Biochemist: The target is the minor tail protein of Quesadillavirus.

Target sequence: MTTYGLQFEQLQDPNDPESWATVTAPFQTVEAATAAQNYYASYFGDSARNFQVVSAPDPDWFDWNAGDPEDDATFSFGWSYTAPVYPYTVPMTYFTQVSPAIDFEQMQAGWAEDQAKPEEERAPDLKRIYAAKVVWQPVEATPGQ

Starting binder: PSEDEIMENLIIIVTAFSDASEEKVLEKSYEEIKEMLPEASEEEVEERLERVKELLKAVRRFSKGAFVQAKLER

In silico complex, binder last:
């Protein structure tokens, strides 16, 4: 299975012209990633540049439990949960392999914060997750477009 | 356009405007709904904007420093 993304450079601090970092926003389809470029360009303006649609194999997500890997160099970390938005169910994966990344410490802090809430306020089906990092590759443009 | 296609576009808007005010997100969503459904009634537009509010709440739960991949399921 293939994950698609919109990769671009994003200015991390508008007052620091050297603070550009490459980010990748993930999407289910090449069409969604392509359409998202218009929205991201509109929102970020001069703070985003060099957009490119990319793909990678789907990350092999595992539920994270005590004793599992904690190594930010090898693994991406994140959360998953399911939001009901009638009549839909919307599974969400908070996923990043770019700066600022969700590192192991951030994953644990977000989990602890949510778990400290009253039960009725917690994210439904919230899981900590991890996967080996994927390598993004450019998706070639369709000729004649 | 199918209802699923409309919802997918709204998800893109909500995720793209991760730091914007709710008002800005709703404004962009309204524009998209009217573009895709130019003859939609006020009630039909309002129904979809309520979904946008629910999406935004869900997306922003853990949004700091992260992009969100969202799937649409029935």
């Amino acid at each position: 299975m293939t994950t698609y993304g919109l990769q671009f450079e994003q200015l991390q601090d508008p007052n620091d012209p050297e603070s550009w970092a490459t980010v990748t926003a993930p999407f289910q389809t090449v069409e969604a990633a392509t359409a998202a470029q218009n929205y991201y360009a509109s929102y970020f303006g001069d703070s985003a540049r060099n957009f490119q649609v990319v793909s990678a194999p789907d990350p092999d997500w595992f539920d994270w439990n005590a004793g599992d890997p904690e190594d930010d160099a090898t693994f991406s970390f994140g959360w998953s949960y399911t939001a009901p938005v009638y009549p839909y169910t919307v599974p969400m994966t908070y996923f990043t392999q770019v700066s600022p990344a969700i590192d192991f410490e951030q994953m644990q802090a977000g989990w602890a914060e949510d778990q400290a809430k009253p039960e009725e306020e917690r994210a439904p089906d919230l899981k900590r997750i991890y996967a080996a990092k994927v390598v993004w590759q450019p998706v070639e443009a369709t000729p004649g477009q | 356009p199918s209802e699923d296609e409309i919802m997918e576009n709204l998800i893109i808007i909500v995720t793209a405007f991760s730091d914007a005010s709710e008002e800005k997100v709703l404004e962009k969503s309204y524009e998209e709904i009217k573009e895709m459904l130019p003859e939609a009634s006020e009630e039909e537009v309002e129904e979809r904007l309520e979904r946008v509010k629910e999406l935004l709440k869900a997306v922003r739960r853990f949004s700091k420093g992260a992009f969100v991949q969202a799937k649409l399921e029935r």

Structural biologist: Every structure and binding outcome here is predicted, not measured.

Biochemist: What does I13V+L72Q+E73L do to the binder in the first round?

Structural biologist: It is predicted to weaken binding greatly. Originally, binder Ile13 and Leu72 rest against target Tyr39 and Tyr88 respectively, while binder Glu73 pairs backbones with target Thr89. The variant has no reliable placement, so lost hydrophobic packing is only a possible cause.

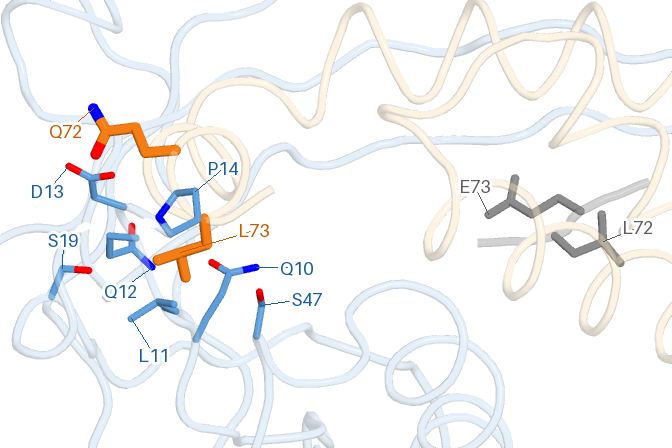
E73L+L72Q overlaid on the earlier pose near target Gln10 and Leu11, with old side chains gray, new ones orange and target residues blue. In every panel, a dashed line is a polar contact in that particular model; only those that persist from model to model count as bonds in the text.

Biochemist: What about L55Y+K71Y?

Structural biologist: The modelled interaction gets much weaker. Binder Leu55 meets target Val85 and Val90, and binder Lys71 lies along target Gln28 and Pro91. Tyrosines may be too bulky, though their contacts are uncertain.

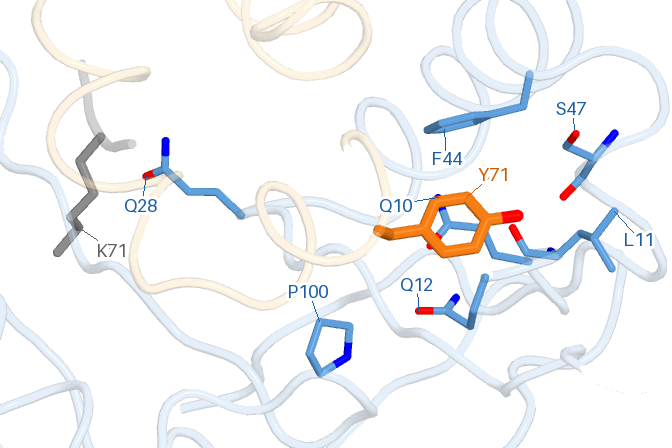
K71Y overlaid on the earlier pose, near target Gln10 and Gln28.

Biochemist: And A20V+G65Q, in the binder's loops?

Structural biologist: That gives a far poorer predicted binder, with no dependable pose. The original residues only graze target Tyr43 and Thr96, so contacts don't explain it. Perhaps a loop needs a small residue to turn.

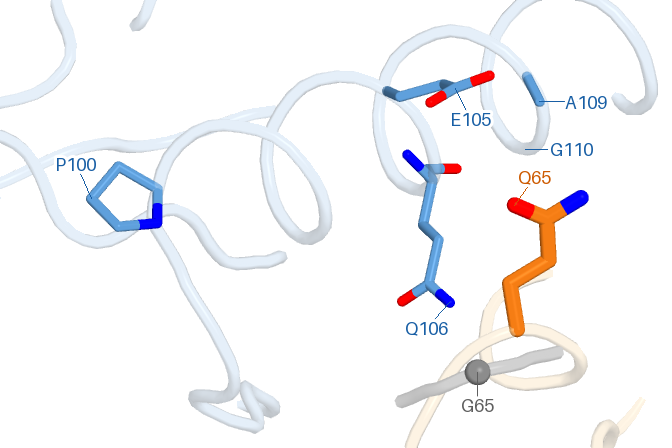
G65Q near target Pro100, Glu105 and Gln106.

Biochemist: How does I13R+F17I+R61M fare?

Structural biologist: It is predicted to destabilize the complex severely. Binder Ile13 and Phe17 normally cover target Tyr39, and binder Arg61 forms a salt bridge with target Asp114. Methionine cannot supply that charge, but the new arrangement is unclear, and any of these mutations could be responsible.

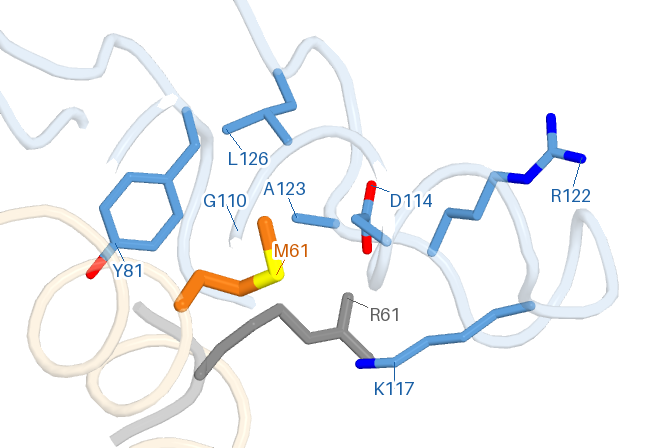
R61M near target Asp114, Lys117 and Arg122.

Biochemist: What happens with R61Y+F67K+V68M?

Structural biologist: Predicted binding weakens sharply, and no clear pose emerges. Besides the salt bridge, the binder gives up its Phe67 ring against target Val23, Ala25 and Tyr40, and its Val68 against target Met92 and Tyr94. Lysine probably suits the ring's nonpolar surroundings poorly.

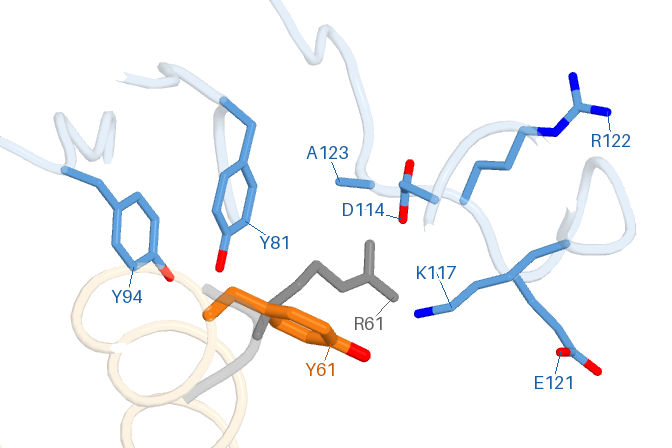
R61Y overlaid on the earlier pose, near target Asp114 and Lys117.

Biochemist: And E32K+A58V?

Structural biologist: This pair is predicted to strengthen binding, and the variant becomes the parent sequence. Binder Glu32 hydrogen-bonds to target Tyr39, which the lysine only brushes. Binder Ala58 touches target Met92 and makes backbone hydrogen bonds to Tyr81 and Tyr94, whereas the valine sits against target Ala83. Binder Phe67 also leaves target Pro26. Valine's extra nonpolar surface may help, but the contacts don't clearly explain the gain.

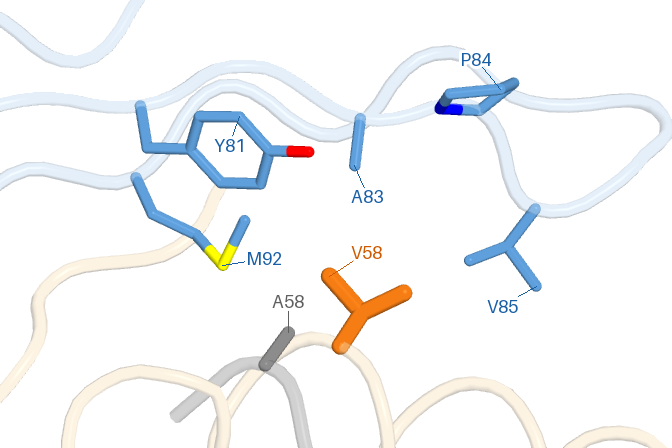
A58V near target Tyr81, Ala83 and Met92.

Biochemist: What does E54V+L72T do to that parent sequence?

Structural biologist: The modelled interaction becomes far weaker, leaving the binder's position uncertain. In the parent, Glu54 contacts target Val85 and Leu72 contacts target Tyr88. Valine is less favorable in a helix, and threonine offers an aromatic ring less hydrophobic surface. Either might matter.

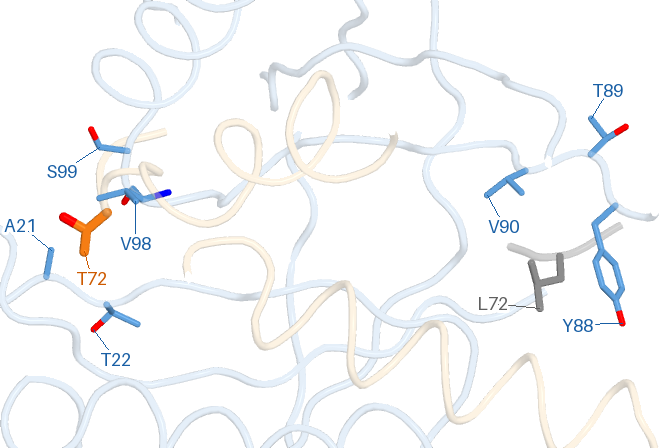
L72T overlaid on the earlier pose, near target Tyr88, Thr89 and Val90.

Biochemist: How about V59N+F62Y+K71A?

Structural biologist: It is a much poorer predicted binder, without a trustworthy placement. Binder Val59 meets target Met92, and binder Phe62 nestles against target Tyr81 and Leu126, where added polar groups may be costly. Alanine also removes most of the side chain lying along target Gln28 and Pro91.

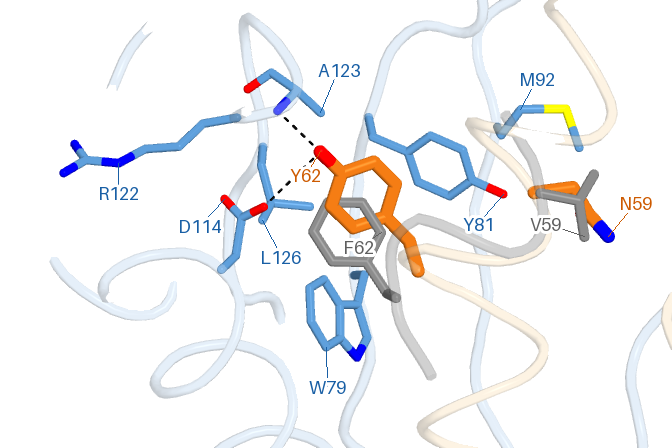
F62Y+V59N near target Trp79, Tyr81 and Met92.

Biochemist: And D4E+K71L?

Structural biologist: These are predicted to destabilize the complex greatly. Binder Asp4 hydrogen-bonds to target Tyr88, and the longer glutamate could disturb that geometry. Branched leucine might also fit target Gln28 and Pro91 less well than flexible lysine. The new contacts are unresolved.

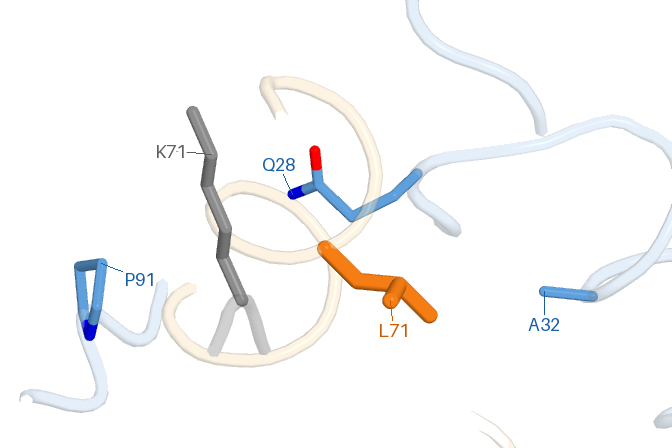
K71L overlaid on the earlier pose, near target Gln28, Ala32 and Pro91.

Biochemist: What if the pair is F17M+K71L?

Structural biologist: Predicted binding is again far weaker, with no settled pose. Binder Phe17 loses the ring that meets target Tyr39 and Tyr43. Sharing K71L with the previous round makes that mutation suspect, but it is not isolated.

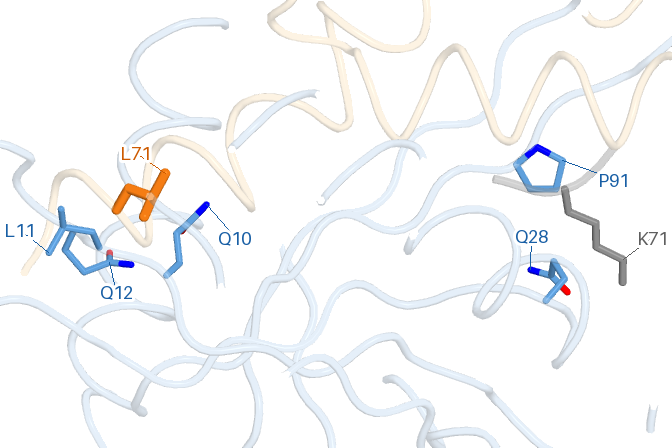
K71L overlaid on the earlier pose, near target Gln10, Gln28 and Pro91.

Biochemist: What comes of N9E+T15L+Q69M?

Structural biologist: It is predicted to stabilize the complex, and all three mutations join the parent sequence. Binder position 9 has no consistent contact before or after. Thr15 skims target Tyr40, and the leucine also reaches lightly toward target Phe27. Binder Met69 keeps glutamine's contact with target Pro26 and backbone pairing with Thr93, but drops those with Phe27 and Gln28. Added hydrophobic surface may help, although the contacts hardly establish that.

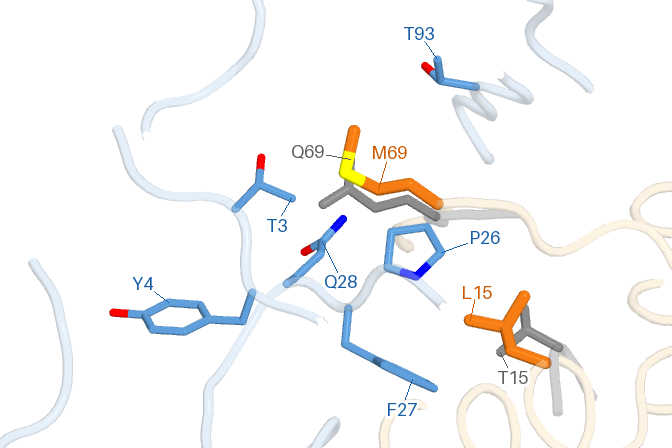
Q69M+T15L near target Pro26, Phe27 and Thr93.

Biochemist: And L15Q+F67E from there?

Structural biologist: The modelled interaction weakens drastically, and the binder cannot be placed reliably. Its Phe67 sits among target Phe8, Val23, Ala25, Tyr40 and Phe44, where burying a carboxylate is probably expensive. Glutamine also adds polarity near target Phe27.

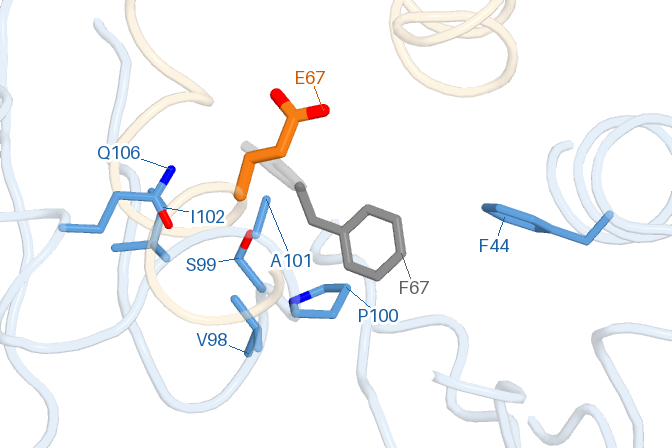
F67E overlaid on the earlier pose, near target Phe44, Val98 and Ile102.

Biochemist: What about I12L+V58E+E73I?

Structural biologist: That makes a far poorer predicted binder, with uncertain geometry. Binder Ile12 fits against target Ala32, Ala36 and Tyr39, and binder Glu73 pairs with target Thr89. Binder Val58 faces target Ala83, Val85 and Met92, so charge on that nonpolar patch is one plausible cause.

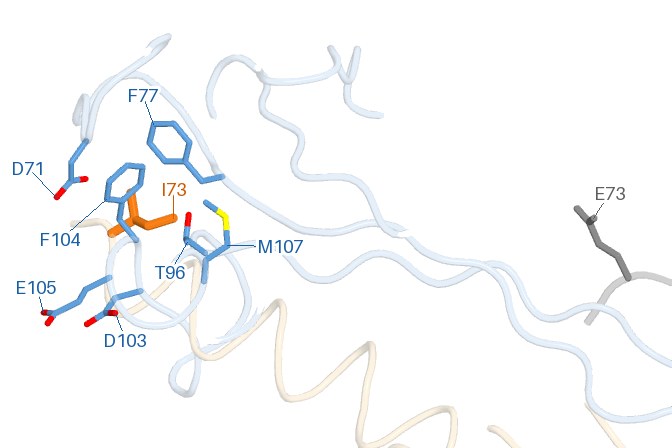
E73I overlaid on the earlier pose, near target Phe77, Thr96 and Phe104.

Biochemist: How does L37D+R51M+A66G turn out?

Structural biologist: The modelled interaction gets stronger, and this becomes the parent sequence. Binder Arg51 only grazes target Val85, Tyr86 and Pro87, whereas methionine settles against target Val85 and Tyr88, plausibly a better hydrophobic match. Binder position 37 makes no lasting contact either way, and position 66 trades a faint touch on target Tyr94 for one on Tyr40. Elsewhere, binder Lys32 gains packing on target Tyr39, while binder Leu55 and Phe62 lose target Val85 and Asp114 respectively. No single mutation can take the credit.

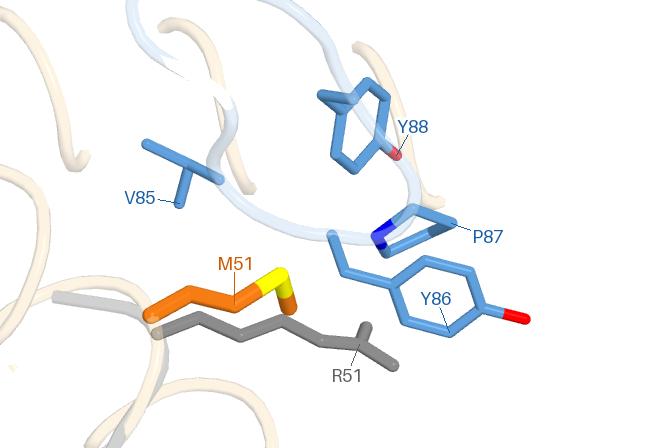
R51M near target Val85, Tyr86, Pro87 and Tyr88.

Biochemist: And F62R+G66K+F67Y?

Structural biologist: It is predicted to weaken binding substantially. Binder Phe62 occupies a pocket including target Trp79, Tyr81, Met92, Tyr94 and Leu126. Arginine there packs only against Tyr81 and Ala123, with a backbone hydrogen bond to Trp79. Binder Lys66 gains packing on target Tyr40 and Phe44, but binder Tyr67 leaves target Phe8, Ala25, Tyr40 and Val98 for Tyr94 and Phe95. The new contacts apparently cannot replace the phenylalanines' burial.

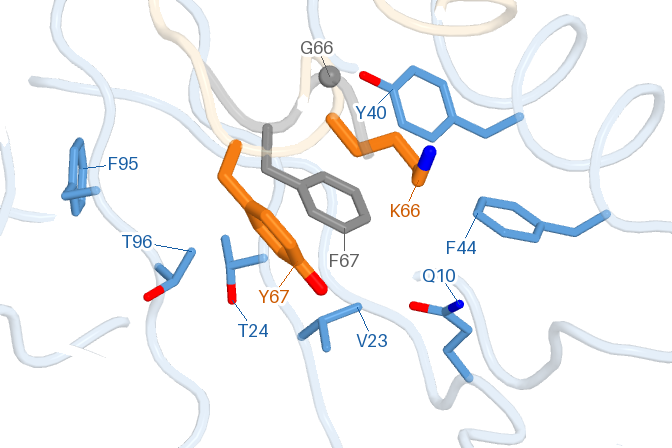
F67Y+G66K near target Val23, Tyr40 and Phe44.

Biochemist: What does L15M+F62I do?

Structural biologist: It is predicted to destabilize the complex, though less severely. Binder Met15 rests more firmly on target Phe27. Binder Ile62 retains much of the pocket but misses target Thr93 and Leu126, and binder Arg61 loses its salt bridge. Isoleucine may fill this site less completely than a ring.

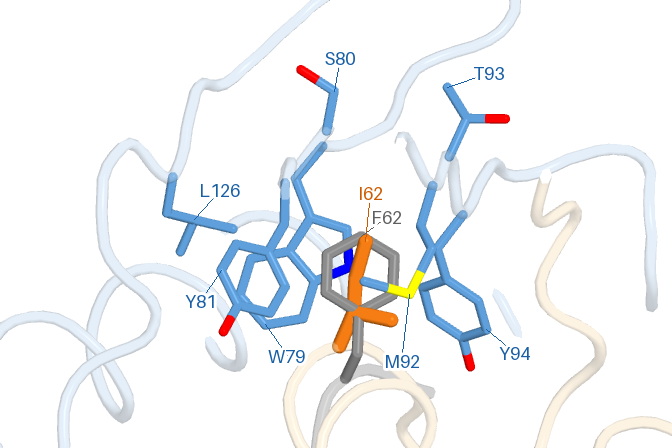
F62I near target Trp79, Tyr81 and Leu126.

Biochemist: And F17Q+F62I+K71L?

Structural biologist: The modelled interaction gets much weaker, with no credible pose. F62I is less damaging in the previous combination, which suggests an added cost from replacing binder Phe17 against target Tyr39 and Tyr43, binder Lys71 against target Gln28 and Pro91, or both.

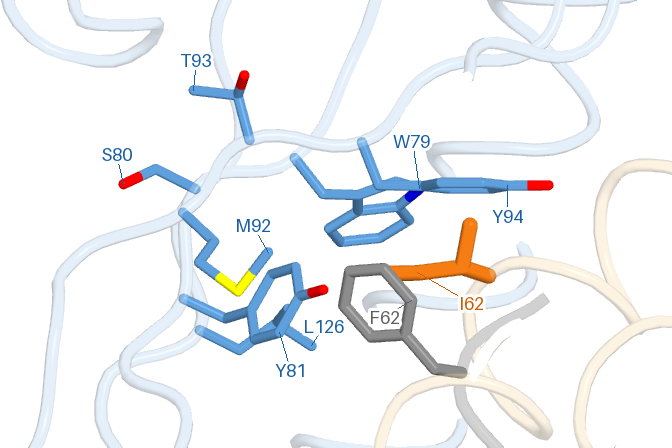
F62I near target Tyr81, Met92 and Tyr94.

Biochemist: What about D4E+R61K+R74I?

Structural biologist: It is a far poorer predicted binder. Binder Glu4 loses aspartate's hydrogen bond to target Tyr88. Binder Lys61 loses arginine's links to target Asp114 and the Glu121 backbone, yet stays near the target's positive Lys117. Binder position 74 goes from brushing target Pro87 to lying against Tyr88, apparently without compensating. Preserving charge need not preserve geometry.

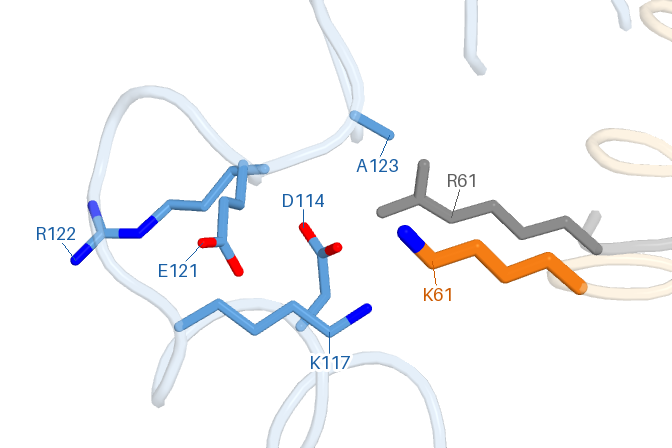
R61K near target Asp114, Lys117 and Glu121.

Biochemist: Which design is best overall?

Structural biologist: The one combining E32K+A58V, N9E+T15L+Q69M and L37D+R51M+A66G. It is a far better predicted binder than the start, with a confidently modelled interface.

Final binder: PSEDEIMEELIIIVLAFSDASEEKVLEKSYEKIKEMDPEASEEEVEERLEMVKELLKVVRRFSKGGFVMAKLER

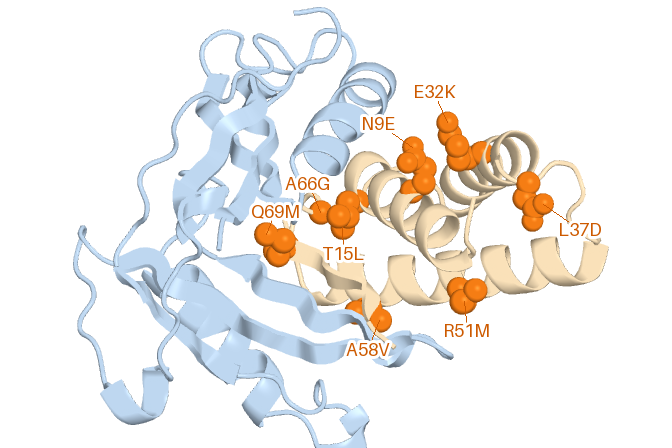
The whole final complex, with the target pale blue, the binder pale orange and side chains that differ from the start as orange spheres.

Biochemist: What does this target want from a binder?

Structural biologist: The predictions favor phenylalanine at binder position 62, against target Trp79, Tyr81, Met92 and Tyr94, and at 67, against target Phe8, Val23 and Tyr40. They favor nonpolar binder residues at 12, 13, 16 and 17 around target Tyr39, and moderately sized hydrophobic ones at 51 and 58, by target Val85 and Ala83. The binder strand carrying Met69, Lys71 and Glu73 pairs backbones with target Thr93, Pro91 and Thr89. Polar contacts seem to need exact reach: binder Asp4 to target Tyr88, and binder Arg61 to target Asp114.

They disfavor charge at binder positions 58, 62 and 67, and replacing its Phe17, Arg61, Lys71 or Leu72. Because the mutations always come in groups, each single-position preference remains an inference.